User: The target is ribosomal protein L7Ae from Bacillota, and the binder is a nanobody.

Target sequence: MDSKEKLLGTLGLCQRAGKLKSGEFAVLEAIRKKTAIMVIVSNDASDNTKKEFSDKCSYYKVPIYFYGTMDELGHAIGKDVRTSLAITDAGFAKTLIKNLLSEKSTEEM

Starting nanobody: EVQLLESGGGEVQPGGSLRLSCAASGFVFEMVLVSWYRQAPGKQREWVSEIDNVGRTKYAESVKGRFTISRDNAKNTLYLQMSSLRAEDTAVYYCAKHSPGAIAEDEYHWGQGTLVTVKP

Predicted complex (target, then binder):
């Protein structure tokens, strides 16, 4: 299983465990309520969407990652397209970040 | 155990330059936002600059154009390049690690600090 399949599969597990919020309103709410441990925004989100999430994550000290497409993120959690996800569990966040860091290291080689 | 160790402080003439480093350990450095603060004698600690997990930076108005924050995630190190230094920049400089949602200073992890003295 490649690193992308692992990451997207973990998002699906996180969703089924009730530890993931998806969609702009729900993710922004999770950031404001300080329940978001990390945020993932699709690479194909608009510049305005990326800026809005970047600004909010900066204020609330929430790490933000740009990953995949909105189709891939939506499909991974059993939904239609999704530009943004918030992970609300530290254990899942650690696993997802480990996978994100592993993929980044491979790309830099 | 979270550890932050600042270095690079010292004495410098007005107009001079210094580069501060903060060596981090005990956490996944790339995953967190990190910042510099400073505390001048007799004053409250004040925010100087911040860099997020994807490299975006913010600066206090008093240091814009003179200070540059950066990070090297491969070396687990945060930097502050200071130039055009002034007497009012004299302070102990601290690095801080931010946990998600923890926006109050008593929730941060702090280093021990490094002293920067700009001679009058």
């Amino acid at each position: 299983m490649d690193s992308k399949e692992k990451l997207l599969g973990t998002l699906g597990l996180c969703q089924r465990a009730g530890k993931l919020k998806s969609g702009e309103f729900a993710v922004l709410e999770a950031i404001r309520k300080k329940t978001a441990i990390m945020v993932i925004v699709s690479n194909d989100a608009s510049d305005n969407t990326k800026k809005e999430f970047s600004d909010k994550c900066s204020y609330y000290k929430v790490p933000i990652y740009f990953y995949g497409t909105m189709d891939e993120l939506g499909h991974a959690i059993g939904k239609d397209v999704r530009t943004s996800l918030a992970i609300t569990d530290a254990g899942f966040a650690k696993t997802l970040i480990k996978n994100l860091l592993s993929e980044k290291s491979t790309e830099e080689m | 155990e979270v550890q932050l160790l600042e270095s690079g402080g010292g004495e410098v003439q007005p107009g001079g330059s210094l580069r501060l480093s903060c060596a981090a350990s005990g956490f996944v450095f790339e995953m967190v936002l990190v910042s510099w603060y400073r505390q001048a004698p007799g004053k409250q600690r004040e925010w100087v600059s911040e860099i997020d997990n994807v490299g975006r930076t913010k600066y206090a108005e008093s240091v814009k154009g003179r200070f540059t924050i950066s990070r090297d995630n491969a070396k687990n190190t945060l930097y502050l390049q200071m130039s055009s230094l002034r007497a009012e920049d004299t302070a102990v400089y601290y690095c801080a690690k931010h946990s998600p949602g923890a926006i109050a200073e008593d929730e941060y992890h702090w280093g021990q600090g490094t002293l920067v003295t700009v001679k009058p």

What is the site like?

Expert: It spans target helix residues S58 to Y60, the K61 to P63 loop, and nearby hydrophobic residues including I37, I64 and I97. Numbering is sequential along each chain, not by an antibody scheme. All structures and outcomes here are computed predictions, not measurements.

User: The first step combines V34→M, D52→N and A104→D in the binder. None of the old residues has a steady target contact. What happens?

Expert: Predicted affinity is higher, so this becomes the incumbent, the design that further substitutions build on. N52 grazes target I64, and binder E50 gains a hydrogen bond to target S58. No single substitution can be given the credit.

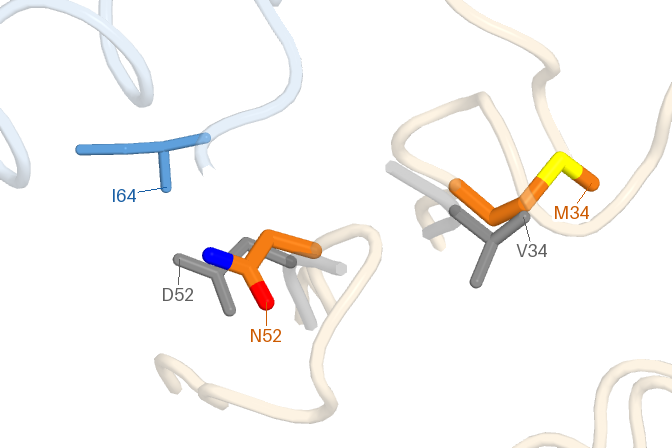
D52→N and V34→M are shown with target I64, old side chains in gray, new ones in orange and target residues in blue. Dashes in these pictures mark polar contacts in a single prediction; a bond that most other predictions lack is treated as absent in the text.

User: What about S99→Y in CDR3, where serine brushes target Y60 and K61?

Expert: It is expected to hurt greatly, and no reliable binding pose emerges. There may be too little room for a ring.

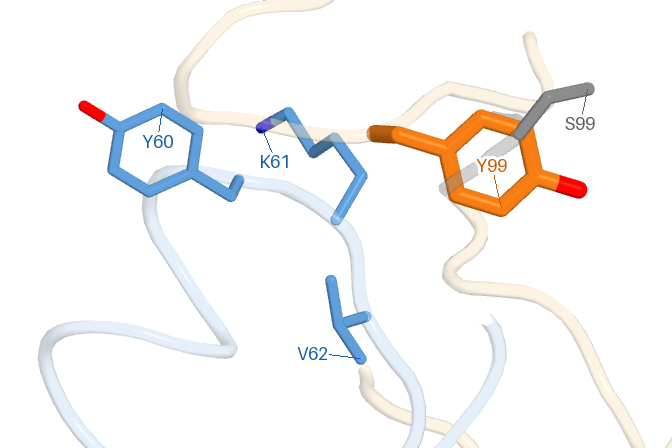
S99→Y is overlaid on the earlier pose, with target Y60, K61 and V62.

User: L33 in CDR1 rests against target K61 and P63. How does L33→Q fare?

Expert: The variant is predicted to bind far more weakly, and its placement is uncertain. A polar amide probably suits the proline ring and lysine's hydrocarbon stem less well than leucine does.

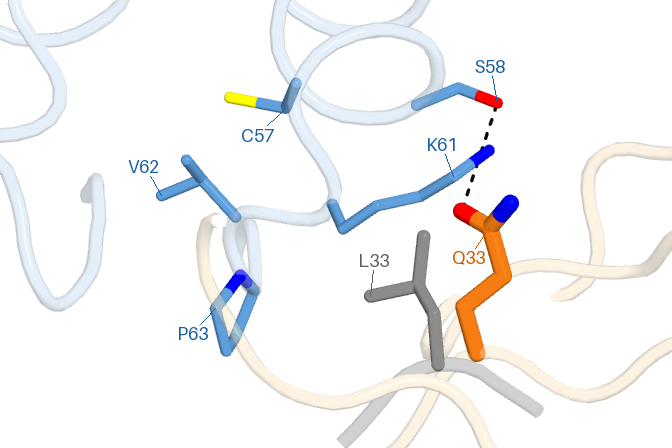
L33→Q is shown with target S58, K61 and P63.

User: And A102→Y in CDR3? The alanine only skims target Y60 and K61.

Expert: Predicted affinity is much lower, with no dependable pose. Tyrosine's bulk may crowd the target or reshape the loop.

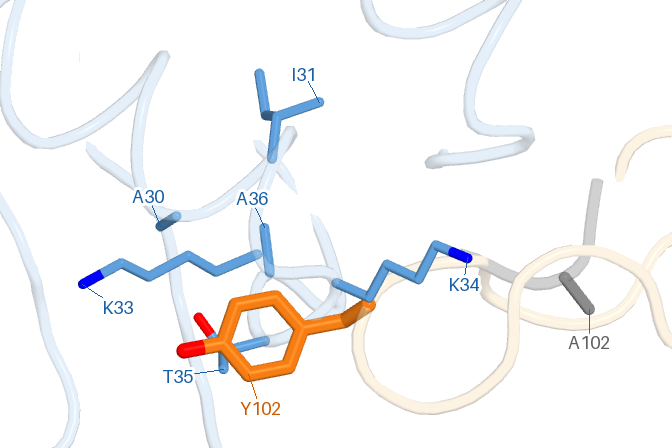
A102→Y is overlaid on the earlier pose, with target K33, K34 and T35.

User: N53 in CDR2 lies against target P63 and hydrogen-bonds to the backbone of target I64. What does N53→L do?

Expert: It is expected to hurt badly, and the complex cannot be modelled with confidence. Leucine is similar in size, but its side chain cannot make that hydrogen bond, which likely matters.

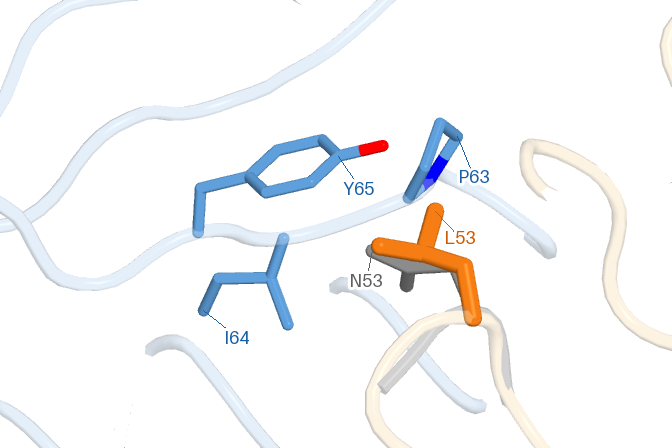
N53→L is overlaid on the earlier pose, with target P63, I64 and Y65.

User: H98 in CDR3 leans on target K61. What about H98→Y?

Expert: Much weaker binding is predicted, without a trustworthy pose. Both residues are aromatic, so tyrosine's extra length may be the problem.

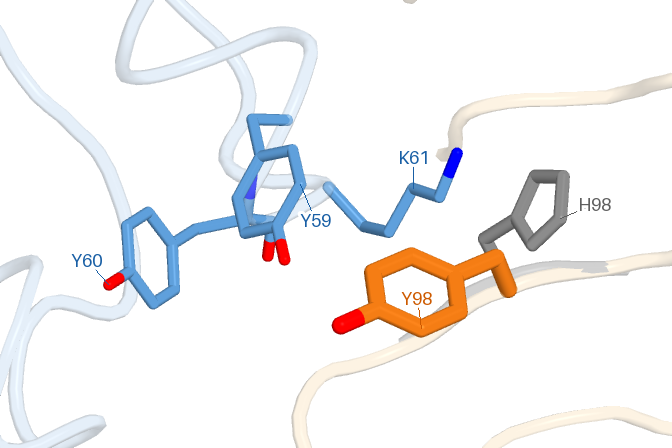
H98→Y is overlaid on the earlier pose, with target Y59, Y60 and K61.

User: R56 in CDR2 touches target S54, hydrogen-bonds to its backbone and forms a salt bridge with target D55. How does R56→Y compare?

Expert: Predicted affinity is lower, so the incumbent stays. Tyrosine contacts target S54 and F66 but loses both polar interactions, perhaps leaving a bulky group with too little to offset its cost.

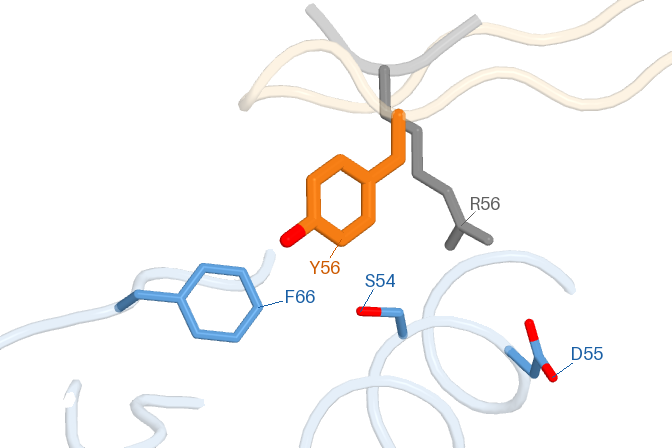
R56→Y is shown with target S54, D55 and F66.

User: And R56→S, replacing that same arginine beside target S54 and D55?

Expert: This is expected to help, and the variant becomes the incumbent. Serine makes no lasting target contact, while binder M31 picks up target K94. The contacts at position 56 do not explain the gain. Possibly a small residue lets the nanobody settle more easily than arginine or tyrosine does.

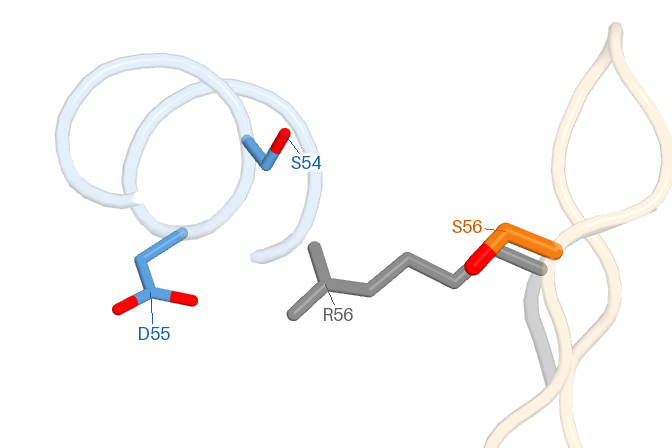
R56→S is shown with target S54 and D55.

User: Binder V54, in CDR2, sits against target Y65. What follows from V54→L?

Expert: The variant is predicted to bind more tightly and is carried forward. Leucine now meets target I64 and F66, although binder M31 loses target K94. The longer side chain probably covers this hydrophobic strand better.

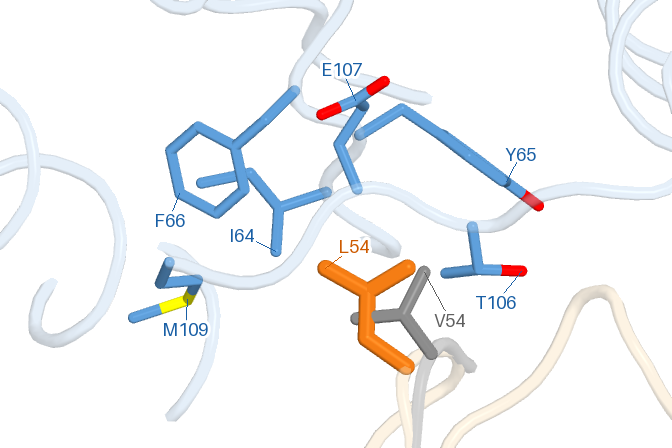
V54→L is shown with target I64, Y65 and F66.

User: The next step joins E30→F, E50→N and H98→Q. E30 touches target L101, E50 makes a hydrogen bond to target S58 and a salt bridge to target K61, and H98 also meets that lysine. What is the result?

Expert: Predicted affinity is far lower, and no convincing pose appears. Changing two partners of target K61, including its countercharge, is a plausible cause, but the three effects cannot be separated.

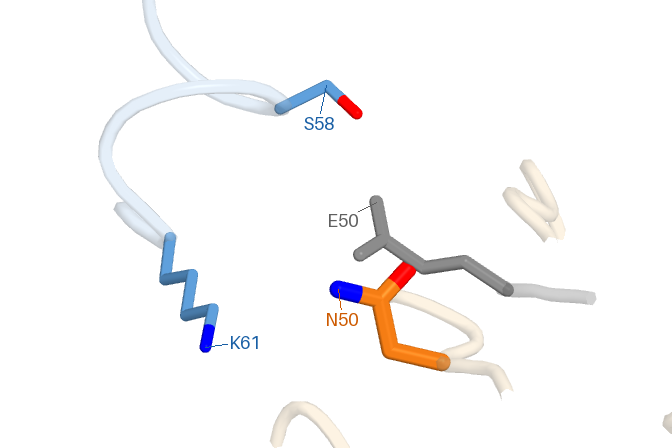
E50→N is shown with target S58 and K61.

User: P100 in CDR3 nestles against target I37 and V62. What about P100→A?

Expert: It is expected to hurt, so proline stays. Alanine keeps both contacts, and binder L54 adds target Y65, so contacts alone do not explain the loss. Proline's ring may hold the loop in a useful shape.

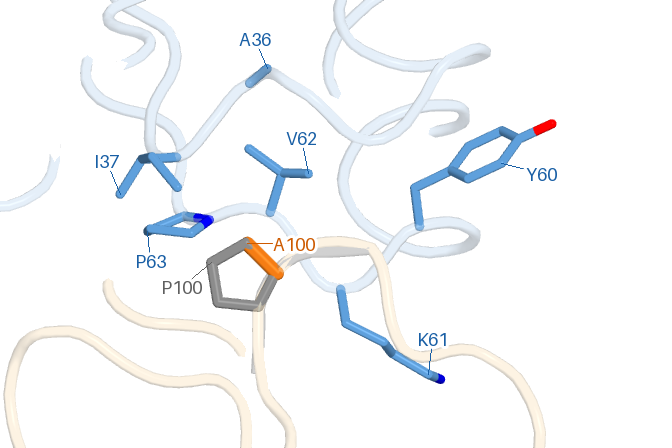
P100→A is shown with target I37, V62 and P63.

User: How does L54→D fare, given that the leucine contacts target I64 and F66?

Expert: It is predicted to bind much more weakly, with no reliable placement. Valine and leucine both offer nonpolar surface, whereas aspartate would likely pay to shed water beside these hydrophobic residues.

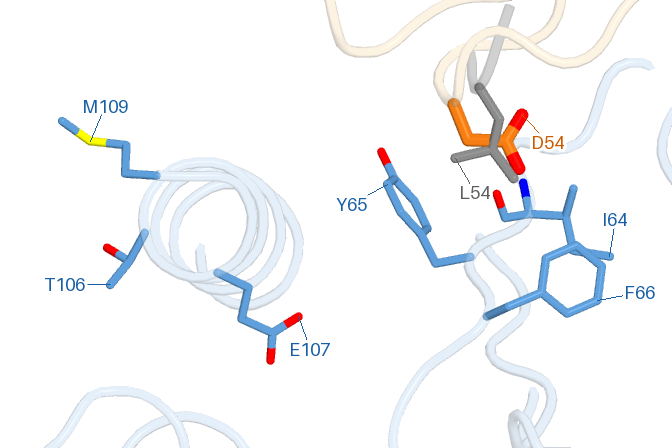
L54→D is shown with target I64, Y65 and F66.

User: Y108 in CDR3 makes only glancing contact with target K61. What does Y108→D do?

Expert: Predicted affinity is sharply lower, and the pose is uncertain. So light a contact does not account for that. Tyrosine may instead support the conformation of CDR3.

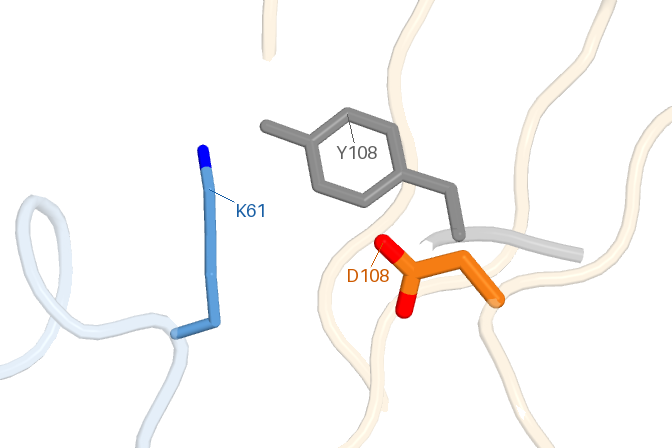
Y108→D is shown with target K61.

User: What about M31→V, P100→S and I103→S together? M31 meets target I97, P100 meets target I37 and V62, and I103 lies against target Y59 and Y60.

Expert: The combination is expected to hurt severely and yields no credible pose. It probably strips hydrophobic packing from several places, though each substitution's share is unknown.

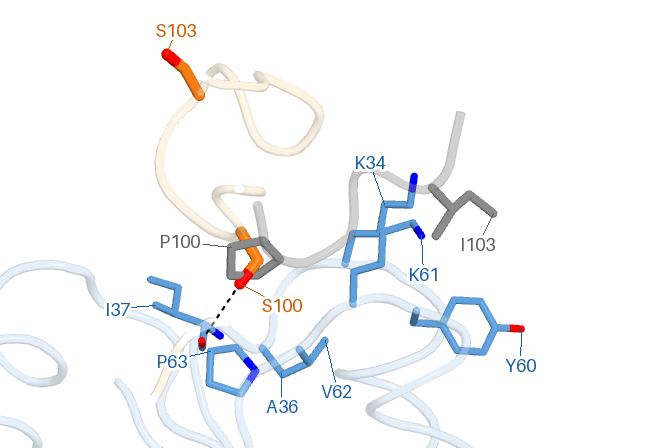
P100→S and I103→S are shown with target I37, Y60 and V62.

User: Another step combines E50→R, N53→H and S99→F. E50 pairs with target S58 and K61, N53 engages target P63 and I64, and S99 brushes target Y60 and K61. How does it compare?

Expert: This variant is predicted to bind far more weakly than the incumbent and cannot be placed reliably. Arginine could repel target K61, histidine could disturb the backbone hydrogen bond, and phenylalanine could crowd position 99. None is isolated here.

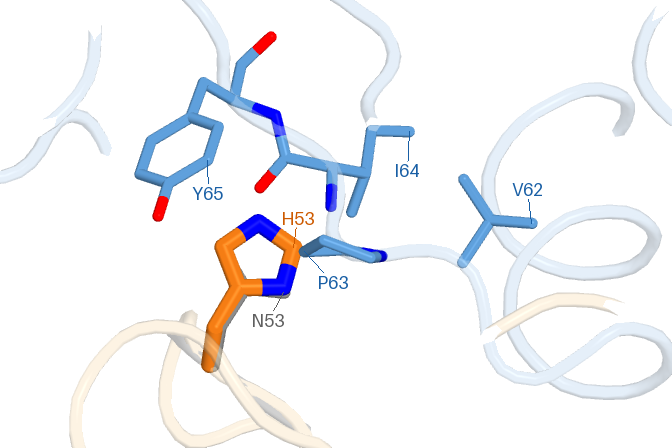
N53→H is overlaid on the earlier pose, with target P63, I64 and Y65.

User: And S56→N with P100→A and I103→V? S56 has no steady partner, P100 touches target I37 and V62, and I103 touches target Y59 and Y60.

Expert: Predicted affinity is lower, and the incumbent stands. N56 finds no steady partner either, while A100 and V103 keep the same neighbours. P100→A is already expected to hurt alone, so it may contribute, and the roles of the other two are unclear.

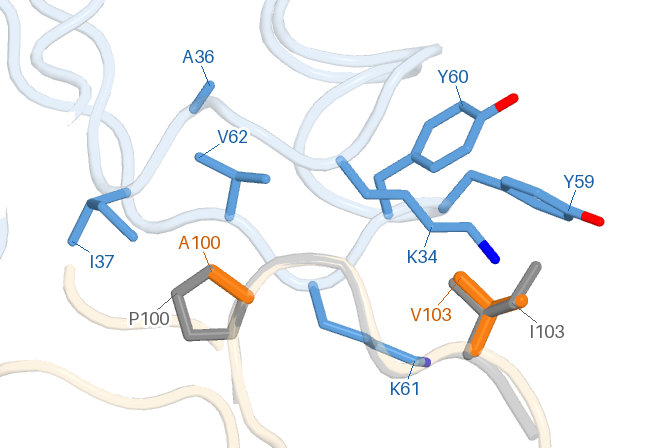
P100→A and I103→V are shown with target I37, Y59, Y60 and V62.

User: Which design ranks highest overall?

Expert: It is the one carrying V34→M, D52→N, V54→L, R56→S and A104→D. Its predicted affinity is far higher than the starting nanobody's, and its interface is modelled with confidence.

Its sequence: EVQLLESGGGEVQPGGSLRLSCAASGFVFEMVLMSWYRQAPGKQREWVSEINNLGSTKYAESVKGRFTISRDNAKNTLYLQMSSLRAEDTAVYYCAKHSPGAIDEDEYHWGQGTLVTVKP

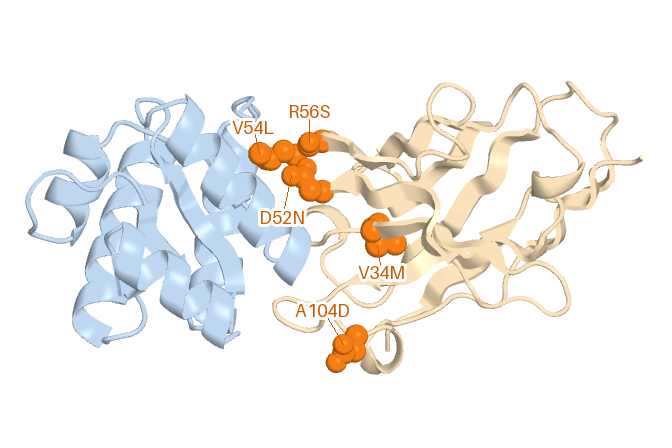
The whole complex is shown with the target in pale blue, the binder in pale orange and side chains that differ from the start as orange spheres.

User: What does this target want from a binder?

Expert: The predictions favor surrounding target K61 with an acidic E50, a nonpolar L33 and H98's compact ring. Along the target's I64 to F66 strand, they favor binder N53 for hydrogen bonding to the backbone and L54 for hydrophobic cover.

In CDR3, rigid P100 meets target I37 and V62, G101 makes a backbone-to-backbone hydrogen bond with target Y60, and hydrophobic I103 covers target Y59 and Y60. Binder E30 and M31 add contacts with target L101 and I97, respectively.

The predictions also favor a small serine at binder position 56 and keeping Y108. They argue against aromatic bulk at binder positions 99 and 102, tyrosine at 98, a polar residue at 33, a nonpolar one at 53 and a negative charge at 54.